# Side-chain swaps in an antibody Fv against a SnoaL-like protein

The surface that this antibody Fv covers on its target, a SnoaL-like protein, combines β-strands, a helical stretch rich in nonpolar side chains, and charged loops. The heavy chain lies along the strands and extends CDR-H3 to the helix, while the light chain mainly meets charged residues.

Target sequence: MDYSKLRTKKFEEVFTESEYSSLREFLIQAYLFLDESNKIEARRLLVNTFGLSEEELNERSTAFIHHSSIKATLLTTIKTAENWVENSNQKDIPGLLNLSHSDIEIMGPKGSISGSQHLGDWIDRANLHLHTIRRFAKGHNIVLEQQGTWYEESDQVKGQNIVYTFMRVIDGKVAFLGRYDNKIKAFQVSELNEGNLIE

Starting design: VH: QVQLVQSGAEVKKPGASVKVSCKAFGYTFTNHNIHWVRQAPGQGLEWVGWINPLNGGTNYAQKFQGRVTMTRDTSISTAYMELSRLRSDDTAVYYCARLQFEDIFNAVLTYWGQGTMVTVSS VL: DIQMTQSPSSVSASVGDRVTIACRASQSISSDLNWYQQRPGKAPQLLIYAASDLESGVPSRFSGSGSGTDFTLTINSLQPEDFATYYCQQDKKLPFTFGGGTKLEIK

Predicted structure:
Amino acid sequence: MDYSKLRTKKFEEVFTESEYSSLREFLIQAYLFLDESNKIEARRLLVNTFGLSEEELNERSTAFIHHSSIKATLLTTIKTAENWVENSNQKDIPGLLNLSHSDIEIMGPKGSISGSQHLGDWIDRANLHLHTIRRFAKGHNIVLEQQGTWYEESDQVKGQNIVYTFMRVIDGKVAFLGRYDNKIKAFQVSELNEGNLIE
Amino acid sequence: QVQLVQSGAEVKKPGASVKVSCKAFGYTFTNHNIHWVRQAPGQGLEWVGWINPLNGGTNYAQKFQGRVTMTRDTSISTAYMELSRLRSDDTAVYYCARLQFEDIFNAVLTYWGQGTMVTVSS
Amino acid sequence: DIQMTQSPSSVSASVGDRVTIACRASQSISSDLNWYQQRPGKAPQLLIYAASDLESGVPSRFSGSGSGTDFTLTINSLQPEDFATYYCQQDKKLPFTFGGGTKLEIK
Repeated sequence: MDYSKLRTKKFEEVFTESEYSSLREFLIQAYLFLDESNKIEARRLLVNTFGLSEEELNERSTAFIHHSSIKATLLTTIKTAENWVENSNQKDIPGLLNLSHSDIEIMGPKGSISGSQHLGDWIDRANLHLHTIRRFAKGHNIVLEQQGTWYEESDQVKGQNIVYTFMRVIDGKVAFLGRYDNKIKAFQVSELNEGNLIE
Repeated sequence: QVQLVQSGAEVKKPGASVKVSCKAFGYTFTNHNIHWVRQAPGQGLEWVGWINPLNGGTNYAQKFQGRVTMTRDTSISTAYMELSRLRSDDTAVYYCARLQFEDIFNAVLTYWGQGTMVTVSS
Repeated sequence: DIQMTQSPSSVSASVGDRVTIACRASQSISSDLNWYQQRPGKAPQLLIYAASDLESGVPSRFSGSGSGTDFTLTINSLQPEDFATYYCQQDKKLPFTFGGGTKLEIK
């Protein structure tokens, strides 16, 4: 197709208002998902050939980068917490320590203590399995609603509880760990709520 | 504050049954197993079993298998232990108890009811 | 079942004394040993869990030690409120089992 013929008519002169709006949104979305190396030429084409506003592309780009950064932080928080729990369930102490800050703050029933040095001894002693039922997360904070099951050596169940595990993830490692008996307390300390549910 | 409140003392004849209740306060009843422990007069403590209030699942000590039944009513946050075919050596204080995390991996029977005296005599 | 043997069955002591109570398991329970205090007519109260860890609100004069099969509870500088019965309990394996108790009496 001769591209010069399209440039003698503006797209809004060829398409209905609805069709133009849909095409325009599609072009903006395609632009936002391009690799940065390709965005300079694509931007020039969208502005000069398709008549899109540079100001709008700037605003949409800024919002997209911000939203993408928030999403990436959230995904890191979720992944780190899930791996931490898996390493705990497998009694993988080196793996657990790799996902924990050396000065991790740990909140238990007796208050908080600092340092990762106790985690190995606690896991070696406990036969606890944590099955995650629901996840609530925002930013660096995650609360896991979990069924905890304590086993004896013969795989008989010593006891079961629903527990709430709050983790704060900084730089891909757990910086804070708290375990709570009820959701309300876990939400208060994590600043999360039901709306933060991760499906 | 977590609290377990039990039913009052019972006097029974050999061969009868007794049903002790344990009402939970200060936490979500279905989130924690209820354990039962008994103590004969002047004697030590003996674990009877547990019930999971969420699904009604149970685990009984072998000594009580076939004579004990644990149930719950989630609408009133209450667990029950029924012991049948009572004998004089079933005379004891019966406690309900609940696990509490004492560190992030370990849980211990920390919360106890006040106890229910069950006396079995002819 | 894991049998728990406590000794002595009773102790006579004065305020200010140091008392040591022993507990032995019939097989290794690692550090899965708890200590309870029971006053007459009351439910047991947790003092120590995991052999040596003090429950919140328990005075520092109480301490626990041991692992495997042999465990001790030590009470330094007895106070009037410490005269009660003490039980060890293992939670490594079902059924949970308790020692026979040690009654601490005022001399």

Residues are numbered sequentially along each chain, not by an antibody convention. All structures and changes in binding are computed, not measured.

## Heavy phenylalanine 105 to proline

The first design swaps heavy phenylalanine 105 to proline, and predicted binding is greatly diminished. In CDR-H3, Phe105 rests against the target's helical Trp122, Ile123 and Ala126, and its backbone hydrogen-bonds to target Trp150. The variant cannot be placed reliably on the target, but proline plausibly both removes nonpolar surface and distorts the loop. The starting design is retained.

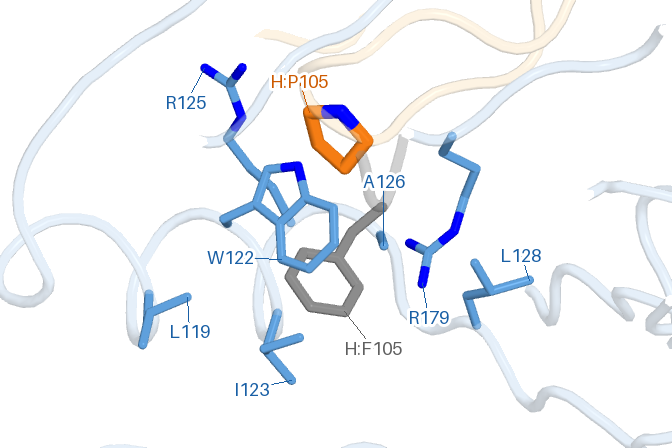
Heavy phenylalanine 105 (gray) to proline (orange), with target residues including Trp122, Ile123 and Ala126 in blue. Throughout, dashed lines are the polar contacts of just the one model drawn; the text goes by what most predictions agree on, which may be fewer bonds.

## Heavy asparagine 33 to leucine

In the heavy asparagine 33 to leucine variant, the modelled hold on the target is stronger. This CDR-H1 residue keeps its contact and backbone hydrogen bond with target Gln160 and now also touches Gly159, suggesting a closer fit against the strand. Elsewhere, heavy Asn59 reaches target Gln156, and light Glu55 meets target Lys110. Leu33 is carried forward.

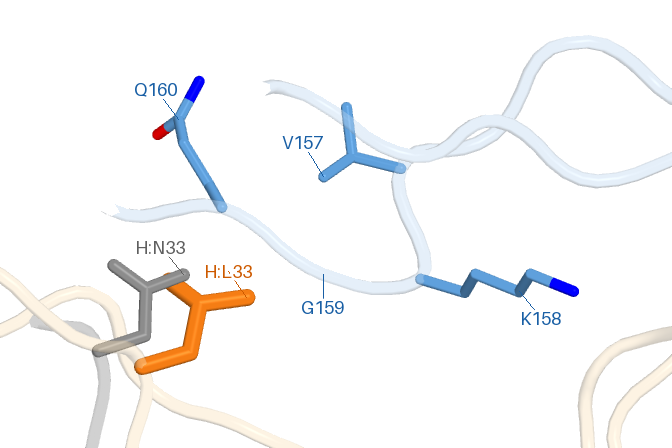
Heavy asparagine 33 to leucine, beside target Gly159 and Gln160.

## Heavy phenylalanine 101 to leucine

Owing to the swap of heavy phenylalanine 101 to leucine, the complex is predicted to strengthen. Both side chains lie against target Trp150, Val163 and Arg179, but leucine exchanges Pro109 for Tyr180 and Asp181. A branched aliphatic group may fit here better than a flat ring, although neighbouring CDR-H3 contacts also shift. Leu101 joins the best design so far.

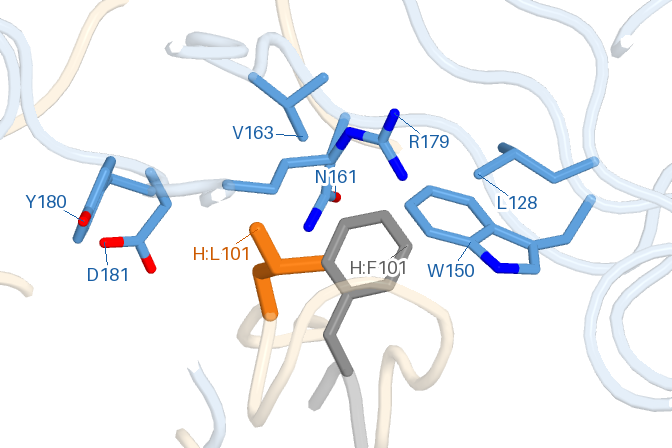
Heavy phenylalanine 101 to leucine, among target Trp150, Val163, Arg179, Tyr180 and Asp181.

## Heavy phenylalanine 105 to tyrosine

As far as predicted binding goes, heavy phenylalanine 105 to tyrosine is about neutral. Tyrosine loses target Ile123 but preserves the contacts with Trp122 and Ala126 and the backbone hydrogen bond to Trp150. The site appears to tolerate the hydroxyl without profiting from it, and Phe105 stays.

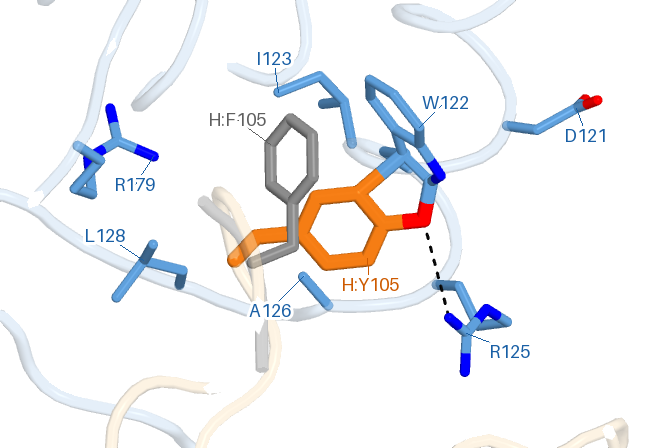
Heavy phenylalanine 105 to tyrosine, near target Trp122, Ile123 and Ala126.

## Heavy isoleucine 104 to aspartate

Here heavy isoleucine 104 to aspartate is examined, and computed binding falls sharply. Ile104, in CDR-H3, nestles among target Ile106, Leu177, Gly178 and Arg179. Aspartate gains a hydrogen bond to the Arg179 backbone but loses Leu177 and Gly178. Stripping water from a carboxylate in this largely nonpolar setting probably costs more than the bond repays. Ile104 is kept.

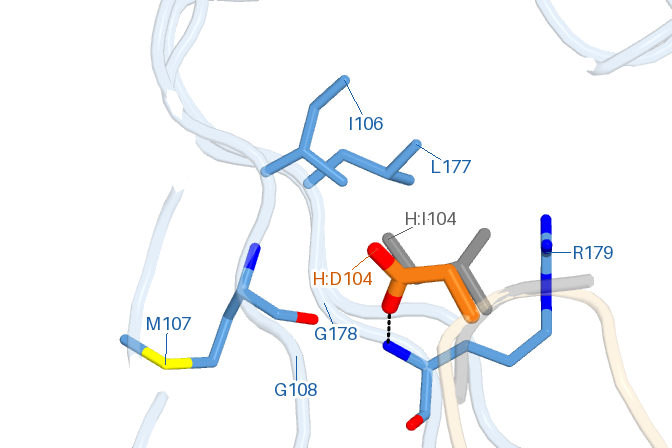
Heavy isoleucine 104 to aspartate, among target Ile106, Leu177, Gly178 and Arg179.

## Heavy asparagine 59 to leucine

In the heavy asparagine 59 to leucine variant, the predicted hold is essentially unchanged. This CDR-H2 residue trades a hydrogen bond to target Gln156 for simple contact with it, while light Leu94 picks up target Glu152. Neither arrangement seems preferable, and Asn59 remains.

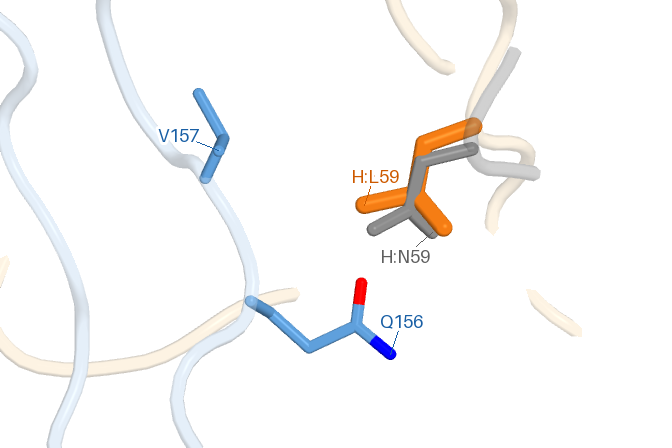
Heavy asparagine 59 to leucine, beside target Gln156 and Val157.

## Heavy leucine 33 to aspartate

With the swap of heavy leucine 33 to aspartate, the modelled complex strengthens. In the best design so far, Leu33 touches target Gly159 and Gln160 but no longer shows its backbone hydrogen bond. Aspartate keeps these contacts, restores that bond, and adds hydrogen bonds to the Gln160 backbone and from its own backbone to target Asn161. Heavy Trp50 also engages target Lys158, though some contacts elsewhere lapse. Aspartate thus appears to combine leucine's fit with better polar pairing along the strand, and it is carried forward.

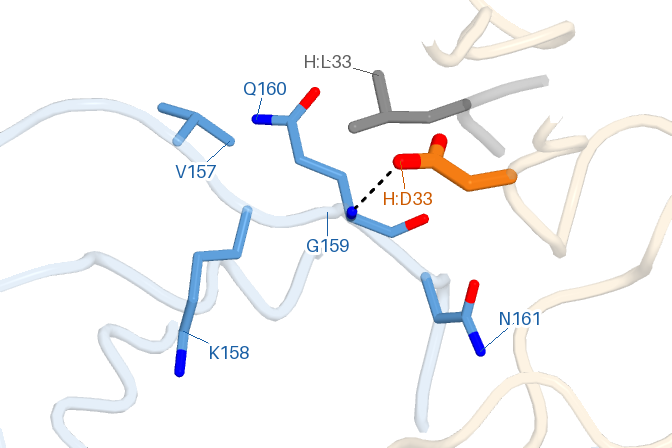
Heavy leucine 33 to aspartate, alongside target Gly159, Gln160 and Asn161.

## Light lysine 93 to arginine

For predicted binding, light lysine 93 to arginine is roughly neutral. Lys93, in CDR-L3, only grazes target Glu152, whereas arginine forms salt bridges with Glu152 and Glu153. Competition from water may leave such pairs on a loop with little net value. The swap is not adopted.

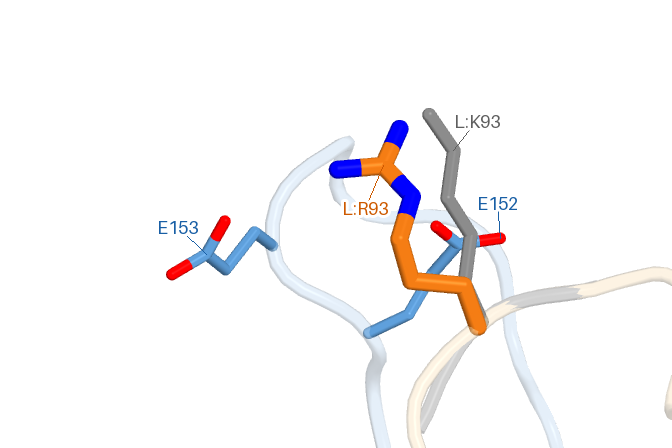
Light lysine 93 to arginine, near target Glu152 and Glu153.

## Heavy phenylalanine 105 to isoleucine

This design swaps heavy phenylalanine 105 to isoleucine, leaving computed binding largely unaffected. Isoleucine gives up target Leu119 and Ile123, which the ring touches at this stage, but retains Trp122, Ala126 and the backbone hydrogen bond to Trp150. Tyrosine preserves the same set, suggesting that these interactions matter more than aromaticity. Phe105 is retained.

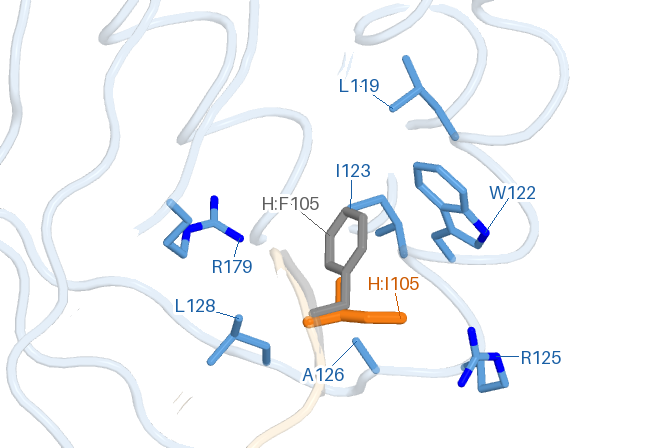
Heavy phenylalanine 105 to isoleucine, near target Leu119, Trp122, Ile123 and Ala126.

## Heavy isoleucine 104 to valine

In the heavy isoleucine 104 to valine variant, the expected hold is about the same. Valine loses target Gly178 but still meets Ile106, Leu177 and Arg179 and keeps the backbone hydrogen bond to Arg179. Set beside aspartate, this implies that nonpolar character counts for more than exact size. Ile104 stays.

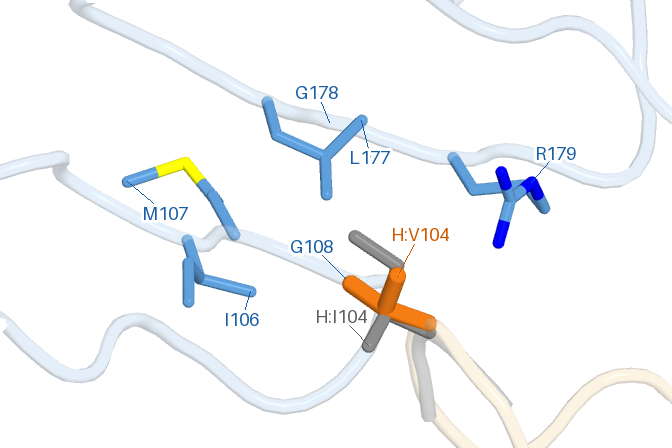
Heavy isoleucine 104 to valine, among target Ile106, Leu177 and Arg179.

## Light serine 56 to asparagine

After the swap of light serine 56 to asparagine, the complex is predicted to be about as stable as before. Ser56, in CDR-L2, touches target Lys110, while asparagine finds no lasting partner on the target. The contact therefore seems dispensable, though Ser56 remains.

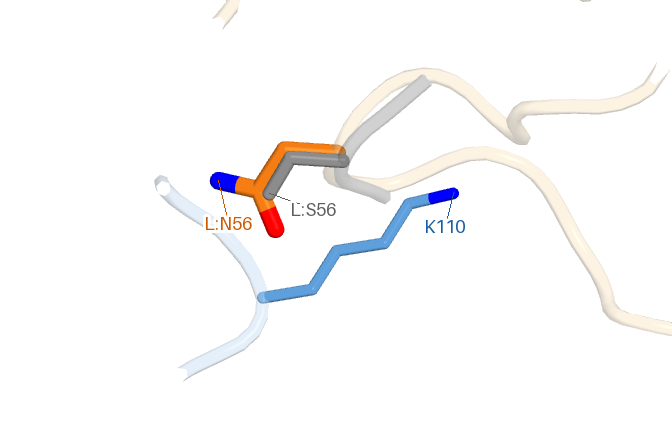
Light serine 56 to asparagine, near target Lys110.

## Light serine 30 to aspartate

As far as modelled binding goes, light serine 30 to aspartate is close to neutral. Ser30, in CDR-L1, merely brushes target Arg125. Aspartate offers a complementary charge but makes no persistent contact, perhaps because the position is too peripheral. Ser30 is kept.

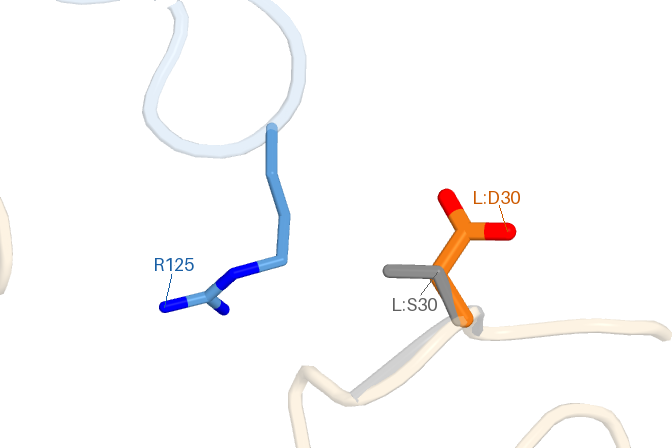
Light serine 30 to aspartate, near target Arg125.

## Heavy leucine 99 to serine

Here the swap is heavy leucine 99 to serine, and predicted binding is severely diminished. Leu99, in CDR-H3, fits against target Trp150, Gly159 and Asn161, with its backbone hydrogen-bonded to Asn161. Serine scarcely reaches Asn161, and heavy His32 and Asp33 lose hydrogen bonds to target Asn161 and Gln160, respectively. Leucine's bulk probably both fills space and supports CDR-H1 against the strand. Leu99 is retained.

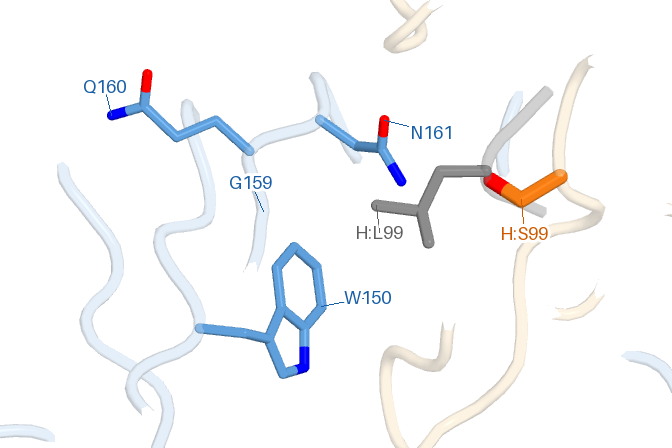
Heavy leucine 99 to serine, among target Trp150, Gly159, Gln160 and Asn161.

## Heavy glutamate 102 to proline

In the heavy glutamate 102 to proline variant, the computed hold is far weaker. Glu102, in CDR-H3, forms a salt bridge with target Lys110, whereas proline only skims Gly108 and Pro109. Heavy Leu99 also loses target Trp150 and Gly159, suggesting a wider disturbance of the loop. The effects of lost charge and a constrained backbone cannot be separated here. Glu102 stays.

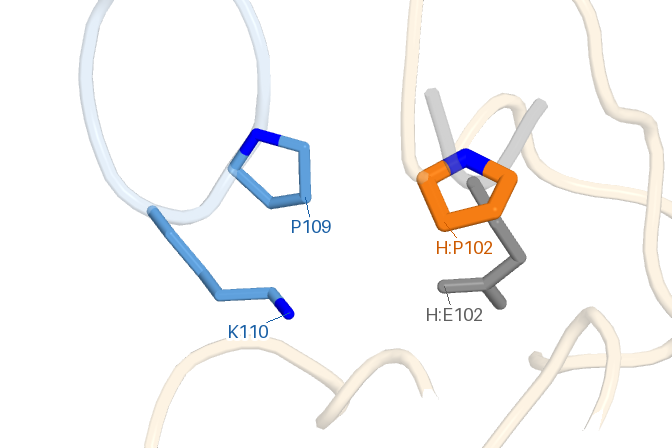
Heavy glutamate 102 to proline, beside target Pro109 and Lys110.

## Light aspartate 32 to glycine

With the swap of light aspartate 32 to glycine, the modelled complex holds much as before. This CDR-L1 position loses its salt bridge to target Arg125, and heavy Asn106 loses its hydrogen bond to the same arginine. The contacts do not explain why this costs so little. Asp32 remains.

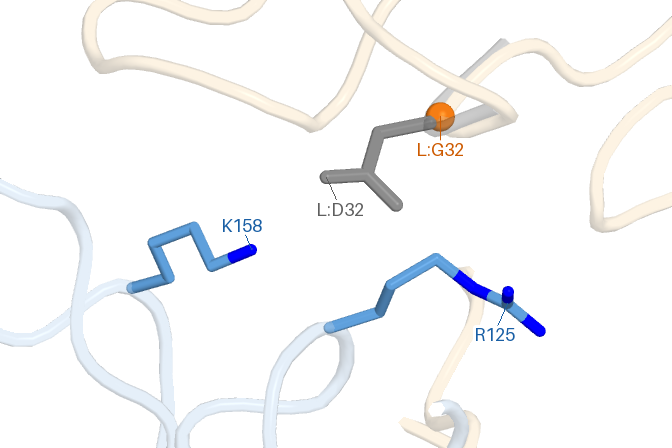
Light aspartate 32 to glycine, with target Arg125 and Lys158.

## The design with heavy Asp33 and Leu101

The best design overall differs from the start by heavy asparagine 33 to aspartate and heavy phenylalanine 101 to leucine. It is predicted to bind far better than the starting design, and its interface is modelled with confidence.

Final design: VH: QVQLVQSGAEVKKPGASVKVSCKAFGYTFTNHDIHWVRQAPGQGLEWVGWINPLNGGTNYAQKFQGRVTMTRDTSISTAYMELSRLRSDDTAVYYCARLQLEDIFNAVLTYWGQGTMVTVSS VL: DIQMTQSPSSVSASVGDRVTIACRASQSISSDLNWYQQRPGKAPQLLIYAASDLESGVPSRFSGSGSGTDFTLTINSLQPEDFATYYCQQDKKLPFTFGGGTKLEIK

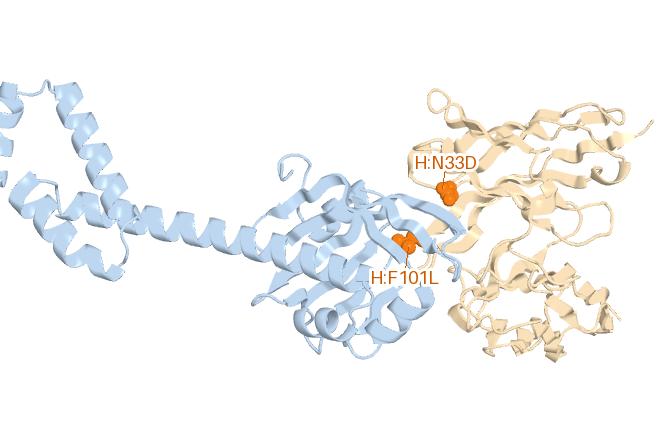
The whole final complex, with the target in pale blue, the binder in pale orange, and the side chains of heavy Asp33 and Leu101 as orange spheres.

## What the target asks of a binder

The predictions favor an interface carried by heavy CDR-H3 and CDR-H1. Around target Trp150, they prefer leucine to serine at heavy 99 and to phenylalanine at heavy 101. Heavy 104 suits isoleucine or valine against target Ile106, and heavy 105 accepts phenylalanine, tyrosine or isoleucine against the helix. At heavy 33, aspartate ranks above leucine and leucine above asparagine, apparently rewarding close fit and hydrogen bonding along the strand at target Gln160. Heavy 102 is best left as glutamate, facing target Lys110.

The predictions disfavor proline at heavy 102 or 105, a negative charge at heavy 104, and a small polar residue at heavy 99. The swaps at heavy 59 and in the light chain make little computed difference, even where they create or remove salt bridges.